The target is an alpha-glucosidase from Bacillota, possibly a single domain of the enzyme.

Target sequence: MLHTYRKLIQLRHEHDIVTYGSIEPLHMEHDKLFIYKRHYNEETWLIIANFSKESCEIPADINLEGEVMITNGTITGNQITGFGSIVIQQ

Starting minibinder: MFNYKKEIKNIIDLIKELAKNGIRASVTEDKKTGQPIGASVEIEEEELSEEAEIILKNFLIIMFFLIPPSLQ

Predicted starting complex, target first:
């Protein structure tokens, strides 16, 4: 667990978007997924988190291309595992 | 966005799941906006089950990218 916290601090130090990025919530009607973007300059990060214990389908209009900065659980195809999360630099 | 109520409810439910796994967590809201501005985690056990670690990591990632560091 200390490793996860240190990684998060590292991402904050290395990327201004973590500190200064604006927040754009997406699919706020979804009852199980929390999906949002951070925007800073021309950079966009996508954050997806599954609040439920069951695997959940990611909405088809969400673009998953980019570099995975940190992940929890697994994304297989368009499914994210229970309590899973992923942060993607796009 | 005045619509953080659903997200706060889900975060509270996640805190309850953490409590079932021996992890005490809390979230602090800005009373003016309802926005999450702080979070805390206290682990009662030195070793966590895999399930507990997944839930805790999920909570940390959510809070870290939702709460701006400048609000400490």

Nothing here was measured in an experiment: all structures and effects on binding are computational predictions.

How does the binder mutant F2→I/I55→L compare with the starting design? It ranks better and becomes the parent sequence. In the binder's opening loop, F2 has no lasting contact with the target, whereas I2 rests against target P25. In helix 2, L55 keeps the contact that I55 makes with target F83. The new nonpolar contact may help, but neither change is tested alone.

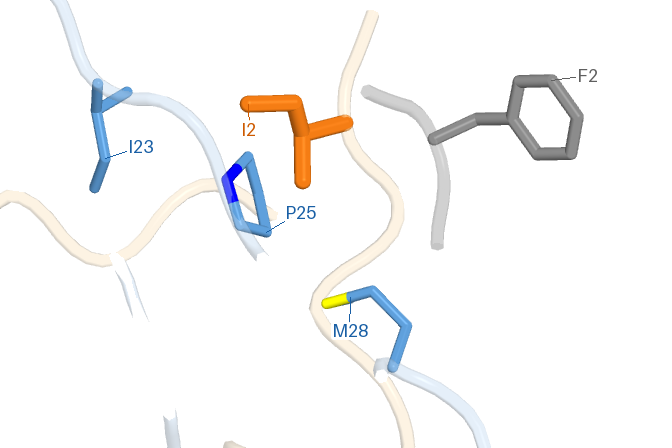
F2→I beside target I23, P25 and M28, with the old side chain gray, the new one orange and target residues blue. These views use one predicted model apiece and draw its polar contacts as dashes; the text goes by what most predictions agree on, which may be fewer bonds.

What does I11→L/L60→D do? It is predicted to diminish binding greatly and is discarded. Position 11, in helix 1, touches target F51 either way. L60, in helix 2, grazes target M1, T4 and L8, while D60 grazes only L8. A carboxylate may be poorly suited to this largely nonpolar patch, though I11→L could also contribute.

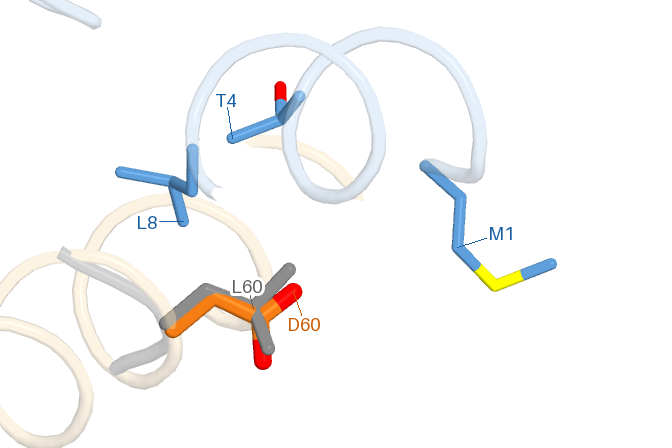
L60→D with target M1, T4 and L8.

What happens with K57→T in helix 2? The mutant ranks about the same, so the parent sequence stays. The shorter threonine retains the lysine's contacts with target T4 and N72 but loses M1. Neither that reach nor the positive charge seems essential.

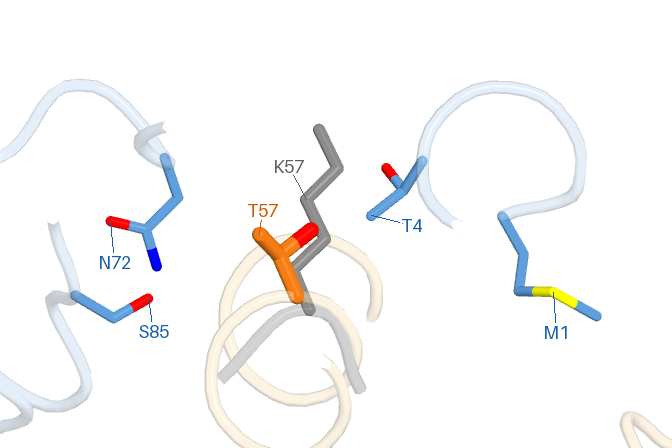
K57→T with target M1, T4, N72 and S85.

How does E53→P/F64→I, both in helix 2, fare? This mutant is a much poorer predicted binder and is dropped. F64 spreads across target L8, I9, R12 and V18, but the smaller isoleucine reaches only L8 and R12. P53 still touches target M1, although proline can strain a helix. Either lost coverage or a disturbed backbone could be responsible.

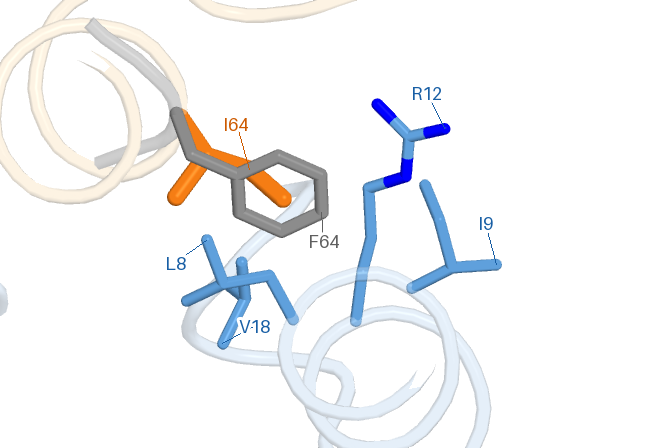
F64→I with target L8, I9, R12 and V18.

What is the effect of L66→F in helix 2? It is predicted to boost binding and is carried forward. Like leucine, phenylalanine touches target F34 and forms a backbone hydrogen bond to Y36, but it also lies against Y36. A larger ring plausibly fits these aromatic neighbors better. Elsewhere, binder I43 and F64 gain contact with target Y5, while F64 loses V18 and binder I62 loses its backbone hydrogen bond to Y36.

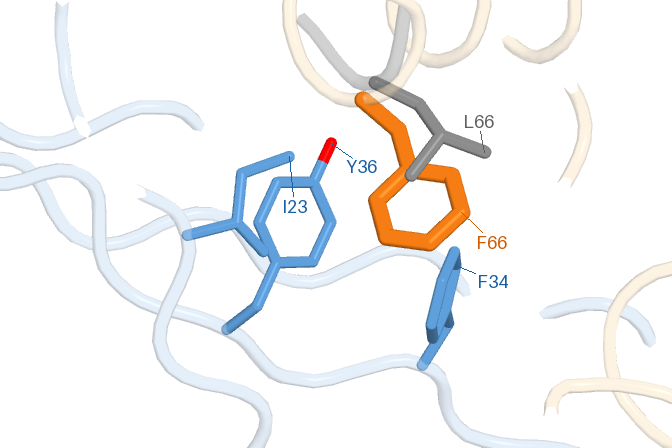
L66→F with target I23, F34 and Y36.

Where does I54→E/F65→L, also in helix 2, rank? Far worse, leaving the parent sequence in place. F65 fills a pocket formed by target L8, V18, Y36, W45, I47 and V87. Leucine keeps the backbone hydrogen bond to target R38 but reaches only V18 and V87 in that pocket. E54 adds a hydrogen bond to target N72 while giving up F83. Both changes sacrifice nonpolar contact, which probably outweighs the new bond.

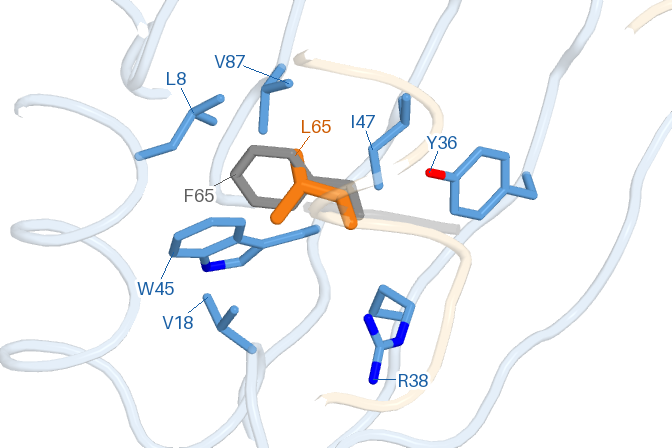
F65→L with target L8, V18, Y36, R38, W45, I47 and V87.

What follows from E7→M in helix 1? The mutant is expected to be a much weaker binder and is not kept. Methionine preserves the glutamate's contact with target F34 and adds Y36. However, binder I2 and Y4 lose target M28, and binder F65 loses Y36. The local gain may come at the cost of shifting other parts of the interface.

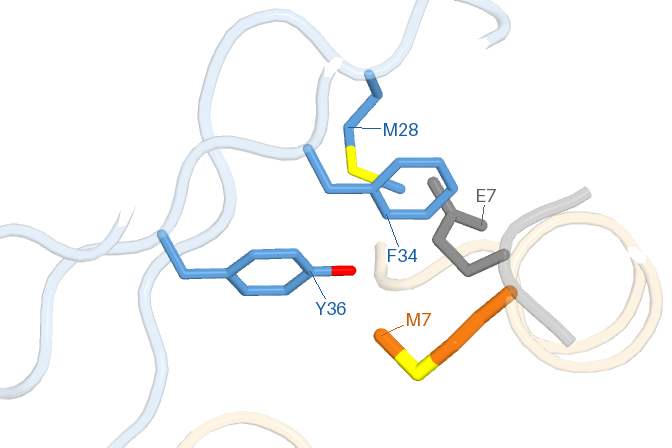
E7→M with target M28, F34 and Y36.

How does the binder respond to F64→W/F65→V? Predicted binding is sharply diminished, and the parent sequence stands. W64 hydrogen-bonds to the backbone of target L8 and gains L11 and V18, but loses Y5 and I9. V65 touches target Y36, R38 and I47 while losing L8, V18, W45 and V87. As with leucine, an underfilled pocket is a likely cause, though the tryptophan's share is unknown.

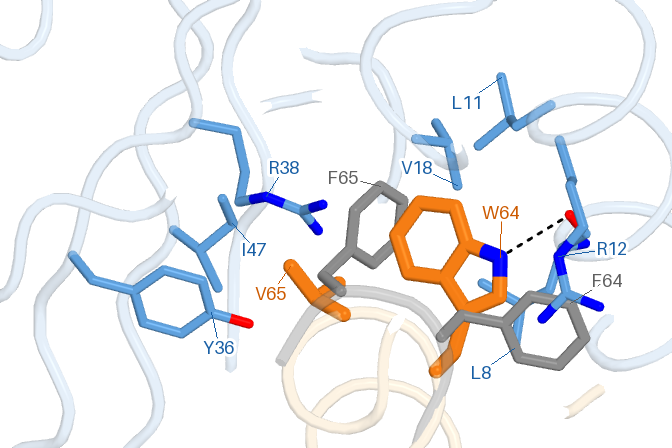
F64→W/F65→V with target L8, L11, R12, V18, Y36, R38 and I47.

What about E7→D? It ranks far worse and is set aside. Aspartate keeps the charge and still touches target F34, but binder I2 loses target M28 and binder I43 loses Y5. Together with the methionine result, this suggests that both the length and the charge of glutamate matter, although the local contacts do not show why.

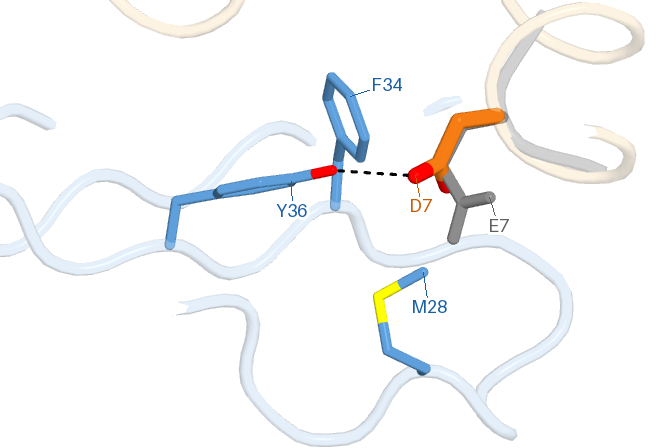
E7→D with target M28, F34 and Y36.

What does L56→Q in helix 2 do to predicted binding? It leaves it about the same, and the parent sequence is retained. Glutamine touches target M1 just as leucine does, so this position apparently need not be hydrophobic.

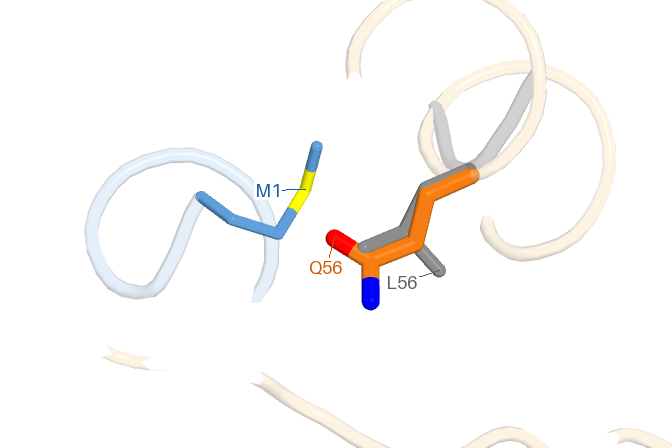
L56→Q with target M1.

How do the loop changes Y4→R/E45→Q perform? They yield a far poorer predicted binder and are not adopted. Y4 lies against target M28, whereas arginine finds no lasting partner, and neighboring I2 loses M28 too. Binder position 45 makes no persistent target contact with either residue. A new hydrogen bond from binder E7 to target Y36 and a salt bridge from binder D13 to target K32 do not compensate. Loss of the tyrosine ring is a plausible cause, but it is not isolated.

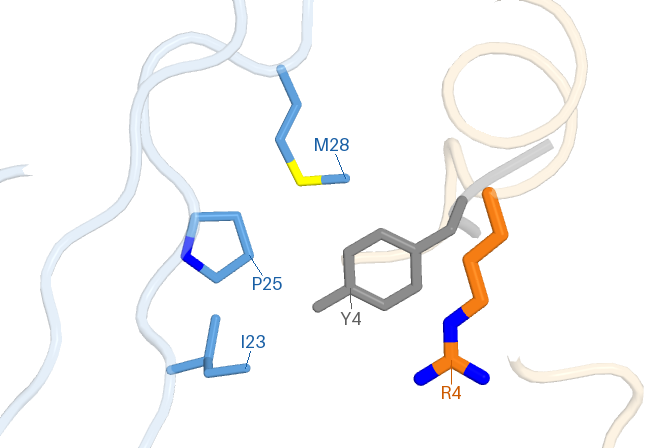
Y4→R with target I23, P25 and M28.

What comes of L56→Q/P68→K in helix 2? The mutant is expected to be a stronger binder, and both changes enter the parent sequence. Q56 again touches target M1. Because it makes little difference alone, the gain points to P68→K or to the pairing. P68 has no regular target contact, and K68 sits near the like-charged target R12, so its own contacts do not explain the result. Removing proline may let the helix settle: binder L60 gains target T4, P69 gains target R38, and I43 gains target L2.

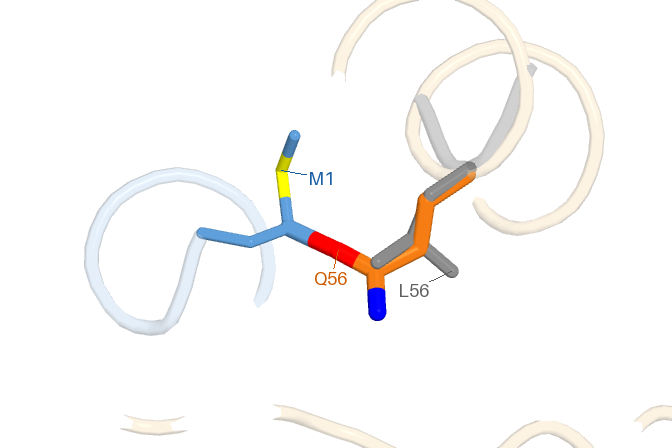
L56→Q with target M1.

Where does I54→V place? It ranks about level with the parent sequence, which is kept. Valine preserves both the backbone hydrogen bond to target N72 and the contact with F83, so a slightly smaller branched side chain seems sufficient.

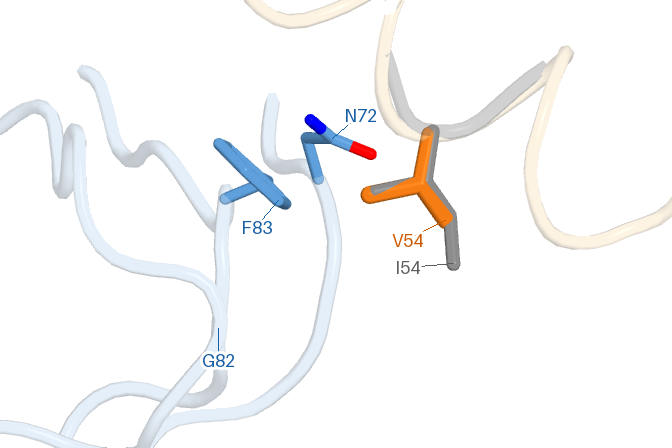
I54→V with target N72, G82 and F83.

What is the result of E7→I/I61→L? The pair is predicted to diminish binding substantially and is discarded. I7 still touches target F34. In helix 2, L61 keeps target I70 but trades S85 for L8. Meanwhile, binder Y4 loses target P25, M28 and F34. Given the earlier changes at E7, replacing it could account for the decline, leaving the effect of I61→L uncertain.

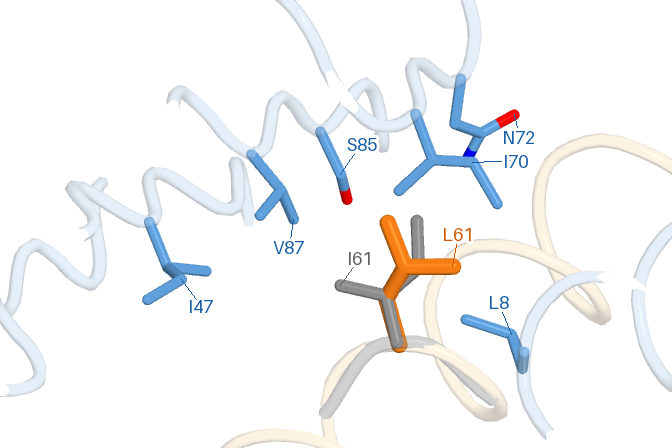
I61→L with target L8, I47, I70, N72, S85 and V87.

How does I62→V/F66→H in helix 2 compare? It ranks far worse, so the parent sequence continues. I62 spans target F34, A49 and F51, while valine reaches only F51. H66 touches and hydrogen-bonds to target Y36 but loses F34, and binder Y4 also loses its hold on the target. Both changes withdraw nonpolar surface from F34, which probably costs more than the hydrogen bond returns.

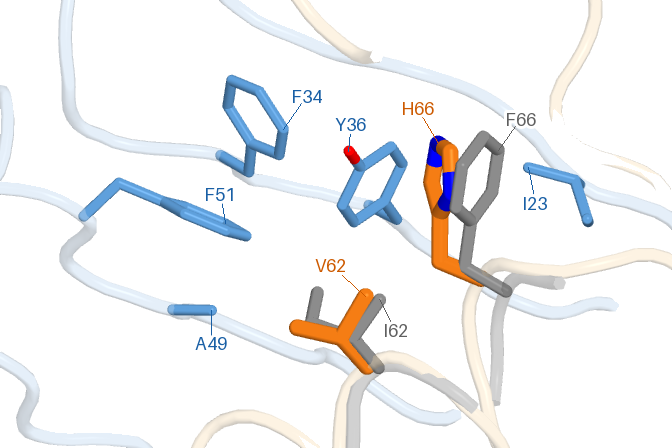
I62→V/F66→H with target I23, F34, Y36, A49 and F51.

What happens with I54→V/L60→H? This mutant is expected to be a much weaker binder and is dropped. V54 again keeps target N72 and F83 and is tolerated alone, which implicates L60→H. Leucine now sits against target T4 and L8, whereas histidine only brushes T4, Y5 and L8. As with aspartate, a more polar side chain seems a poor match here.

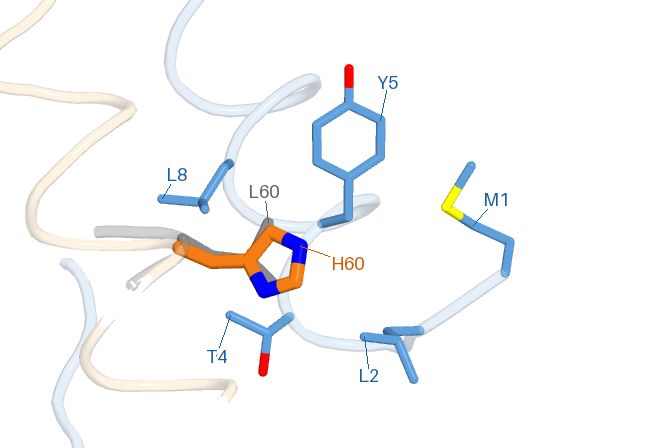
L60→H with target M1, L2, T4, Y5 and L8.

The best design overall carries F2→I/I55→L/L56→Q/L66→F/P68→K. It ranks far better than the starting design, and its interface is predicted with confidence.

Final sequence: MINYKKEIKNIIDLIKELAKNGIRASVTEDKKTGQPIGASVEIEEEELSEEAEILQKNFLIIMFFFIKPSLQ

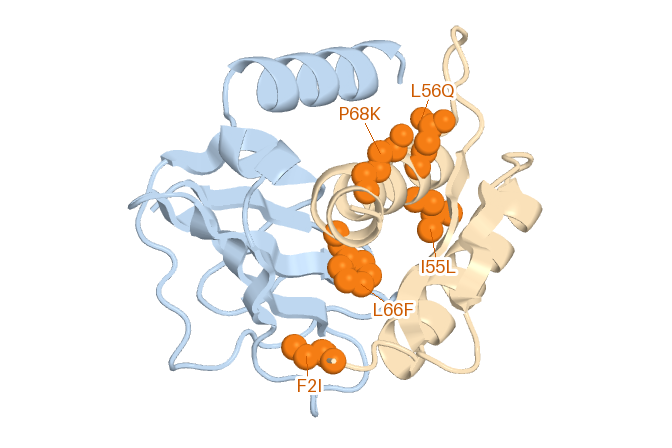
The final complex, with the target pale blue, the binder pale orange and side chains that differ from the start as orange spheres.

For this target, the predictions favor a largely nonpolar face on binder helix 2. They support phenylalanine at 65 in the pocket around target W45, I47 and V87, at 64 against target Y5, L8, I9 and R12, and at 66 beside target F34 and Y36. Aliphatic side chains suit the neighboring sites: L60 by target T4 and L8, I62 by target F34, A49 and F51, and isoleucine or valine at 54 by target F83. Binder I2 and Y4 cover target P25 and M28, and glutamate is the preferred residue tried at 7. Positions 56 and 57 tolerate small or polar alternatives, namely glutamine and threonine respectively, and lysine appears preferable to proline at 68.

The predictions argue against replacing E7, putting polar residues at 60, shrinking 62, 64 or 65, and trading nonpolar contact for an extra hydrogen bond, although much of this evidence comes from paired changes.